# A nanobody against a TRASH domain protein

The target was a TRASH transcription regulator C-terminal archaeal domain-containing protein from Planctomycetota, possibly just one domain of it: MPPQAVAQQQTMTHQPAVASSGGVINHKLCPVMGEPLGSMGDPVPVTVGGETLFVCCRGCVKKVKADPAKYFAIARNE

The starting binder was a 119-residue nanobody: QVQLQESGGGLVQAGGSLRLSCAASGTISSVYYWGWYRQAPGKQREWVAGINYSGRPYYADFVKGRFTISRDNAKNTVFLQMNSLKPEDTAVYYCNRRDPYEDYDSVPWGKGTQVTVSS

Predicted complex (target, then binder):
């Protein structure tokens, strides 16, 4: 059960943290293109269903949203 | 719109060198990134090296020190100098040129060039 104290967890949301509780996946490579995050500018976050991954550029956002199960799996299994 | 042609692959002995080239033609953006990727049979394509529009290079951990990416902006061409080749470098090598705002499905891929490294 998610805690009603989502605001309480906000104090730690600026970190790519423990994935399950924060929903932000810790990964180093763009799951769409395979390039290191940061190589094409600031990584771009993509949030689907309470989970967040990062892509190398804005051009990858639509690809993730069209098939989130695939790209979230790639990011988790990095 | 953008068309890519890779070349320079071949069969070499372990420890040898190859220089890959990729020329872009068609409608060419001035803000772009080049990347080299490779795919061995039965494996997923993996990123090898990249060079951004400012000329700064990036390398995957497994190839740093052995490969050098460079470019010739006047010829819209990117290169990958591959030294100290190992059998595990055997793959089809693909280049890619990307505008960071271009949708993924619009990103062109070439046919690739085969690199085979024998022991």
């Amino acid at each position: 059960m998610p805690p009603q104290a989502v605001a309480q967890q906000q104090t730690m949301t600026h970190q790519p943290a423990v994935a399950s509780s924060g929903g932000v996946i810790n990964h180093k490579l763009c799951p769409v293109m395979g390039e290191p995050l940061g190589s094409m500018g600031d990584p771009v976050p993509v949030t689907v269903g309470g989970e967040t991954l990062f892509v190398c550029c804005r051009g990858c956002v639509k690809k993730v949203k069209a098939d989130p199960a695939k790209y979230f799996a790639i990011a988790r299994n990095e | 719109q953008v068309q890519l042609q890779e070349s320079g692959g071949g069969l070499v002995q372990a420890g040898g060198s190859l220089r890959l080239s990729c020329a872009a033609s068609g409608t060419i953006s001035s803000v772009y990134y080049w990347g080299w990727y490779r795919q061995a049979p039965g494996k997923q394509r993996e990123w090898v090296a990249g060079i951004n529009y400012s000329g700064r290079p990036y390398y995957a951990d497994f190839v740093k020190g052995r490969f050098t990416i460079s470019r010739d902006n006047a010829k819209n061409t990117v290169f990958l100098q591959m030294n100290s080749l190992k059998p595990e470098d055997t793959a089809v090598y693909y280049c890619n040129r990307r505008d960071p705002y271009e949708d993924y499905d619009s990103v062109p891929w070439g046919k690739g060039t085969q690199v085979t490294v024998s022991s």

The site comprised target loop residues V32 to P36, G38 to G41, C56 and C57, together with helical R58, G59, K62 and K63. The nanobody's framework and CDR1 lay mainly against the loops, while CDR3 also reached the basic helix. Numbering is sequential along each chain, not by antibody convention.

All structures and effects here are predictions from a structural model, plausible but never verified by measurement. Each mutant was built from, and compared with, the best design so far, called the reference.

## Around target E35 and R58

The binder bearing G35D was predicted to engage the target far less tightly than the reference. This CDR1 glycine only grazed target E35, and the mutant could not be placed with confidence. An aspartate there probably brought both crowding and a repulsive negative charge.

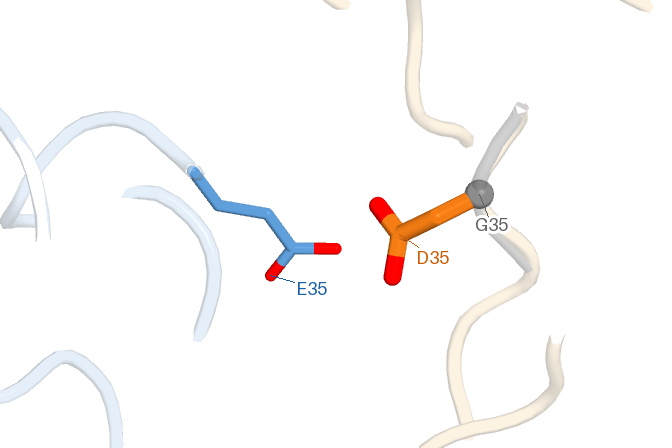
G35D beside target E35, overlaid on the reference pose, with the old side chain gray, the new one orange and target residues blue. Each close-up shows one of several predicted models, with close polar atoms joined by dashes; a bond that most other predictions lack is treated as absent in the text.

Comparing R98N with the reference, the predicted advantage went to the reference. In CDR3, R98 had lain against target M33 and M40 and formed a salt bridge with E35. Short, neutral asparagine presumably could do neither job, and no reliable pose emerged.

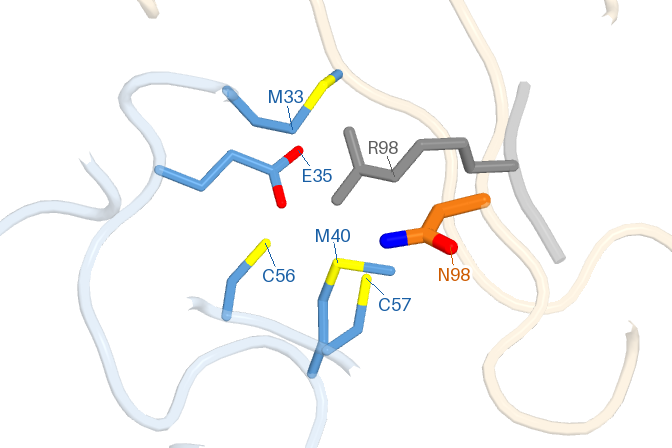
R98N overlaid on the reference pose, with target M33, E35 and M40.

According to the model, Y101H likely had no effect on binding. The CDR3 tyrosine had rested on target R58, whereas histidine hardly reached it, suggesting that this contact contributed little.

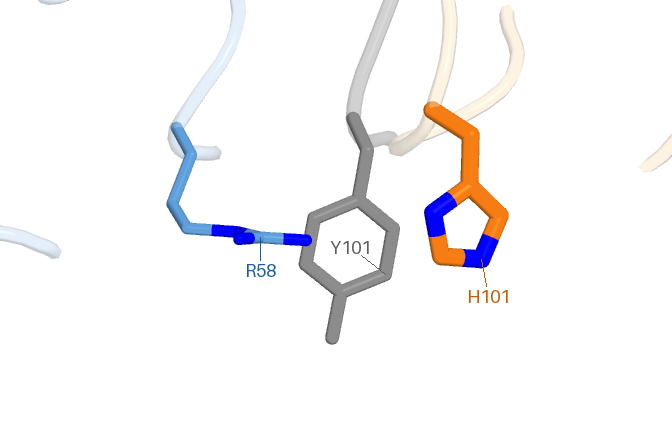
Y101H beside target R58.

The double mutant G35T and R98K was expected to bind less tightly than the reference. Both positions faced target E35, and the pose became uncertain. Lysine kept the charge but lacked arginine's broad hydrogen-bonding group, while threonine added bulk. Either could have been responsible.

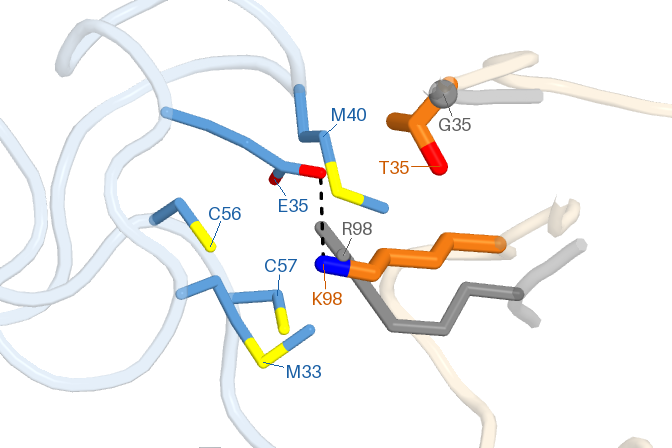
G35T and R98K with target M33, E35 and M40.

## The CDR loops and the rim of the site

The binder bearing I28T was predicted to engage the target more tightly, and it became the reference. Neither residue at this CDR1 position made steady contact with the target, although binder P100 now settled against target M40. Any effect was presumably indirect, and the contacts did not reveal its route.

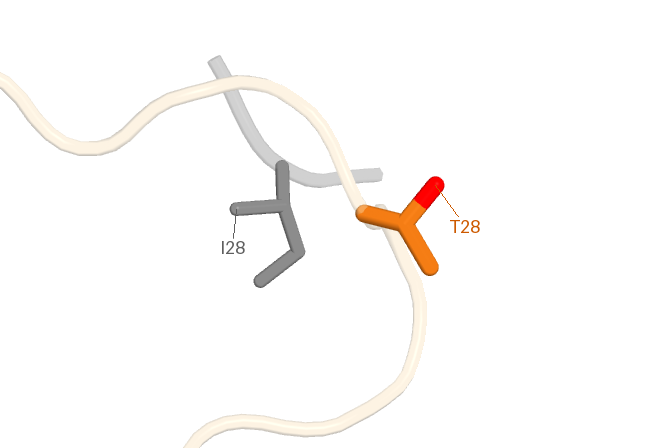
I28T, with the old binder overlaid on the new pose and no target residue near enough to draw.

Between D103Y and the reference, predicted binding favored the reference. The CDR3 aspartate had formed a salt bridge with target K62. Tyrosine instead leaned on and hydrogen-bonded to target R58, while binder P100 and Y101 lost their hold on that arginine and Y104 left target V32. The new contacts apparently did not repay those losses.

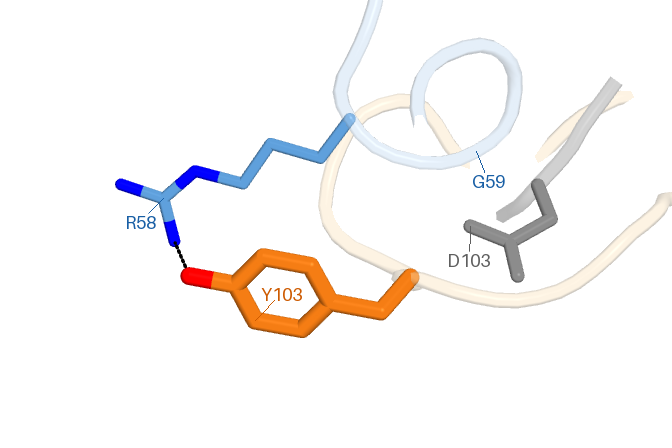
D103Y with target R58 and G59, the old binder overlaid on the new pose.

By the model's account, Y58K likely diminished binding. The binder's CDR2 tyrosine had covered target P36 and S39, but lysine retained only S39. A flexible, charged chain was probably a poorer partner for proline than a flat ring.

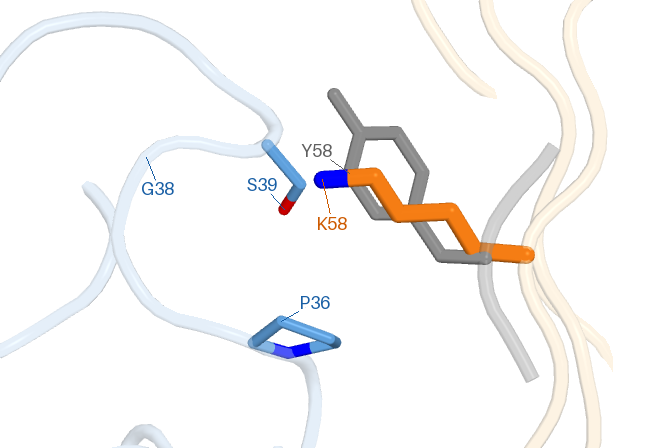
Binder replacement Y58K with target P36, G38 and S39.

On its own, P100S was expected to bind less tightly than the reference. Proline had touched target M40 and made a backbone hydrogen bond with R58, whereas serine held no steady contact. Binder Y32, Y101 and E102 found new polar partners, but the salt bridges to target K62 and K63 vanished, as did Y104's backbone bond to G59. Proline's rigidity may have kept CDR3 aligned with the helix.

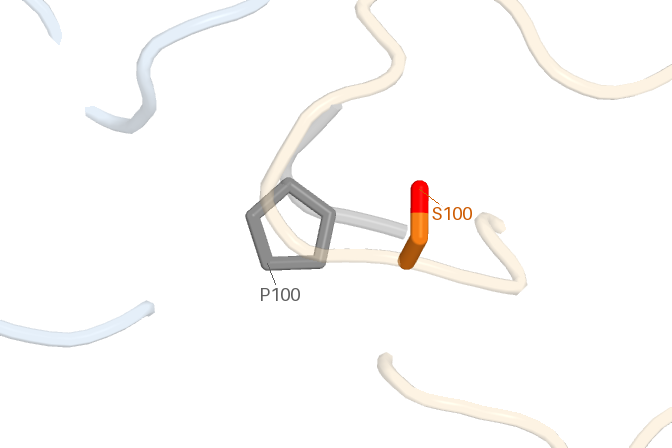
P100S, with the old binder overlaid on the new pose and no target residue within drawing range.

The N52S mutant was predicted to hold the target less tightly than the reference. Both side chains at this CDR2 position merely brushed target S39. Binder D105 lost its salt bridge to target K63, a change elsewhere that the local contacts did not explain.

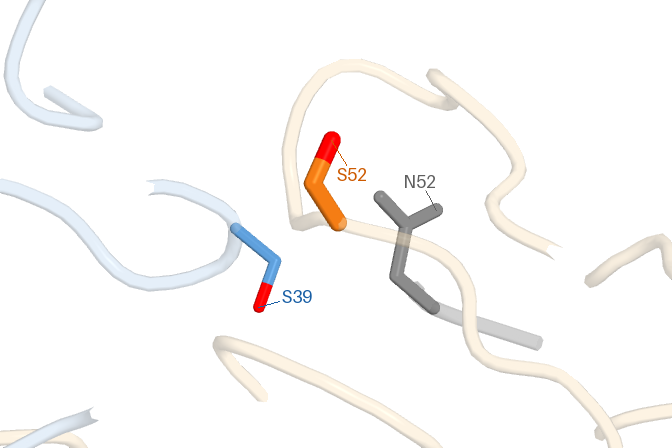
N52S beside target S39.

## CDR3 and its CDR2 neighbors

With R98F and P100Y together, the predicted advantage lay heavily with the reference. The pair removed the charge facing target E35 and the proline beside M40, and no dependable pose remained. Aromatic rings might suit methionines in principle, but these may have been too bulky, and their effects could not be separated.

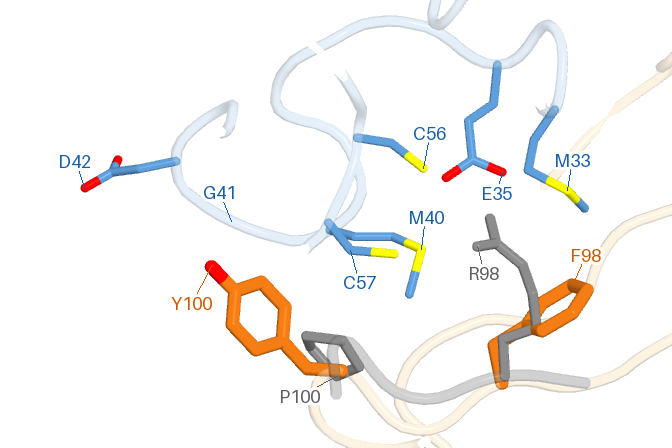
R98F and P100Y overlaid on the reference pose, with target M33, E35, M40 and G41.

The model indicated that Y58L with R98D likely diminished binding severely. Again the binder could not be confidently placed. Leucine removed the ring over target P36, and aspartate put a negative charge where arginine had paired with target E35. Repulsion was a plausible cause, though neither replacement was tested alone.

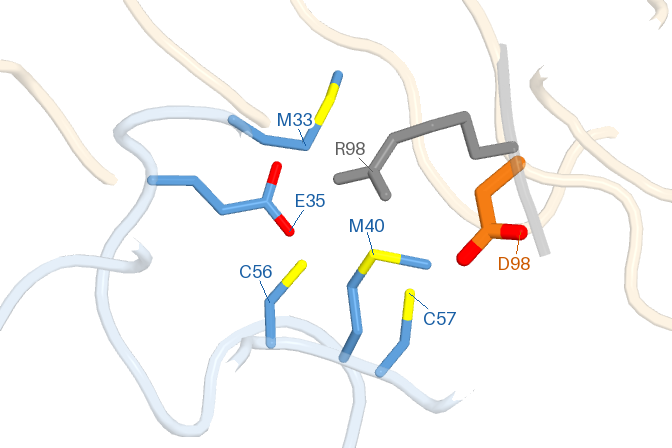
R98D overlaid on the reference pose, with target M33, E35 and M40.

Taken together, N52P and Y101E were expected to bind less tightly than the reference. Proline still only skimmed target S39, and glutamate traded tyrosine's packing on target R58 for a salt bridge. Binder D105 lost target K63, as it had with N52S. A new charge pair therefore did not guarantee a better design overall.

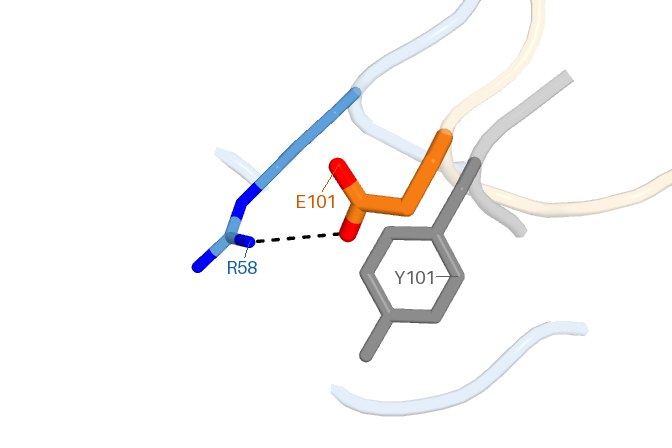
Y101E beside target R58.

## CDR1 and CDR2 by the M40 loop

The binder bearing Y33T was predicted to engage the target far less tightly than the reference. The CDR1 tyrosine had spanned target E35 and M40. Threonine reached only M40, and binder Y58 slipped off target P36, suggesting that the large ring helped seat this whole loop.

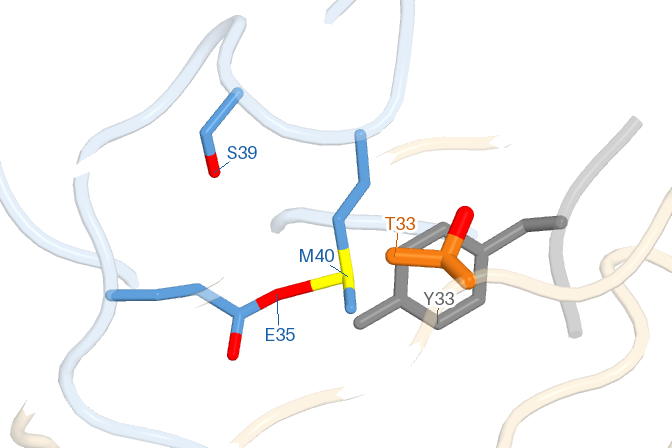
Y33T with target E35, S39 and M40.

For Y33R against the reference, the prediction again favored the reference, by a smaller margin. Arginine lay against target M40 and hydrogen-bonded to its backbone, but did not retain E35. Binder W47, Y58 and R98 lost contact with target G34, P36 and M40, respectively. Length seemed to substitute only partly for the ring.

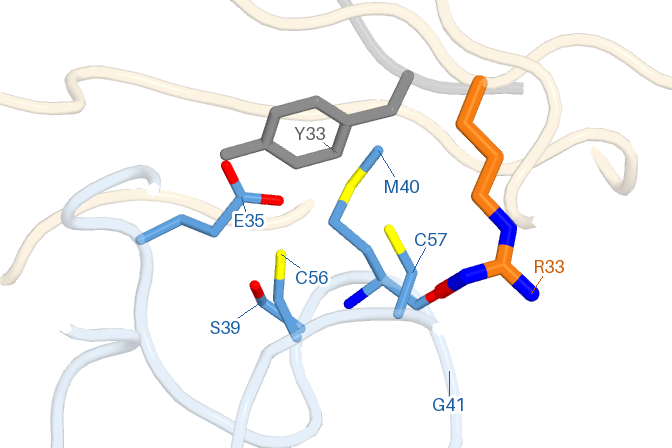
Y33R with target E35, S39, M40 and G41.

In the model, Y53F likely left binding unchanged. Neither ring at this CDR2 position steadily touched the target, so the hydroxyl appeared dispensable.

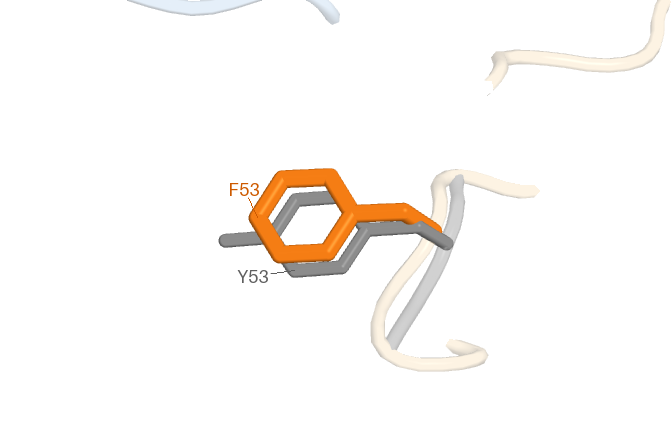
Y53F, with no target residue close enough to draw.

## The M33–K63 patch and the P36 edge

Alone, Y104Q was expected to bind about as tightly as the reference. The CDR3 tyrosine had contacted target V32, M33 and K63 and made a backbone hydrogen bond with G59. Glutamine only grazed G59, and binder Y58 lost target P36. The contacts did not explain why these losses cost so little.

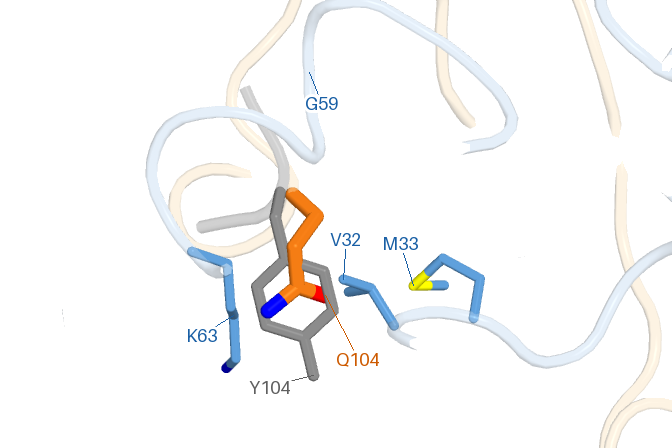
Y104Q with target V32, M33, G59 and K63.

The binder bearing D99S and Y104F was predicted to engage the target less tightly than the reference. Serine gave up aspartate's faint contact with target M40. Phenylalanine lay on target M33, G59 and K63 without the backbone bond, while binder P100 lost target M40 and R58, and Y58 lost P36. Since glutamine had been tolerated at 104, D99S may have contributed, but it was never isolated.

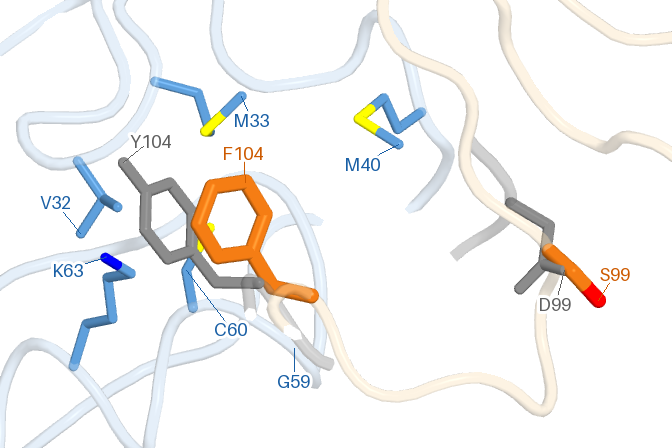
D99S and Y104F with target M33, M40, G59 and K63.

Between Y104I and the reference, the predicted advantage went to the mutant, which became the new reference. Isoleucine let go of target V32 but kept M33, K63 and the backbone bond to G59. A compact hydrophobic group may have fitted between methionine and the lysine's aliphatic stem better than a ring did.

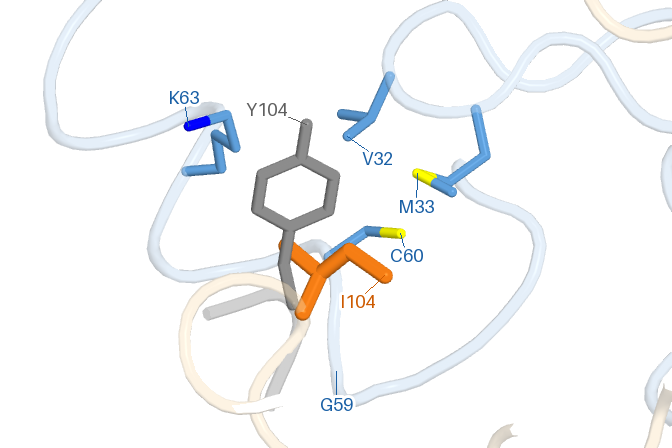
Y104I with target V32, M33, G59 and K63.

According to the model, Y58W with D99N likely enhanced binding, and both were kept. Tryptophan covered target P36 and S39 as tyrosine had, perhaps more fully. Asparagine lightly touched target M40, where aspartate had no steady contact in this reference. Neither replacement could be credited alone.

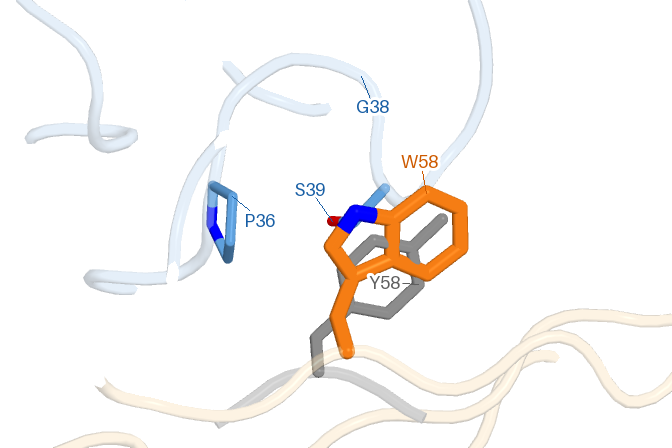
Binder replacement Y58W with target P36, G38 and S39.

## What the target wants

The best design carried I28T, Y58W, D99N and Y104I. It was predicted to bind far better than the start, with moderate confidence in its interface.

Its sequence was: QVQLQESGGGLVQAGGSLRLSCAASGTTSSVYYWGWYRQAPGKQREWVAGINYSGRPWYADFVKGRFTISRDNAKNTVFLQMNSLKPEDTAVYYCNRRNPYEDIDSVPWGKGTQVTVSS

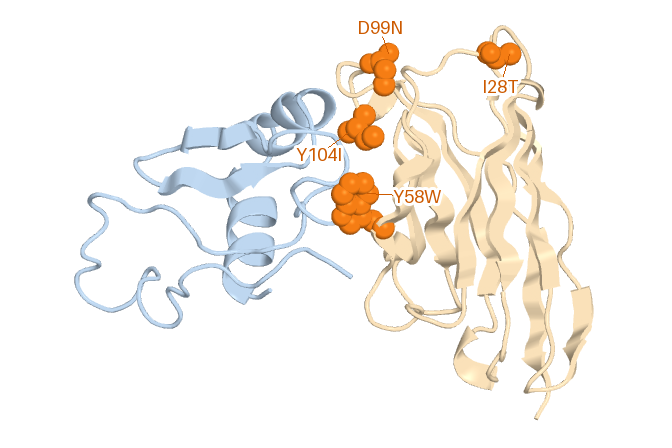
The final complex, with the target pale blue, the binder pale orange and side chains differing from the start as orange spheres.

On the target's loops, the predictions favored binder R98, pairing with E35 while lying against M33 and M40, along with tyrosine at binder 33 and glycine at 35. A large aromatic at binder 58 suited target P36 and S39. Framework Y37, W47 and W109 covered the stretch from target M33 to P36, although they were never varied.

Along the helix, the predictions favored rigid P100 and compact, hydrophobic I104 for backbone bonds to target R58 and G59, with acidic D103 and D105 facing K62 and K63. Binder positions 53 and 101 tolerated similar rings, while T28 and N52 were preferred despite making little or no contact. The changes to avoid, on these predictions, were acid near target E35, loss of R98 or the ring at binder 33, and new contacts gained at the expense of CDR3's existing hold on the helix.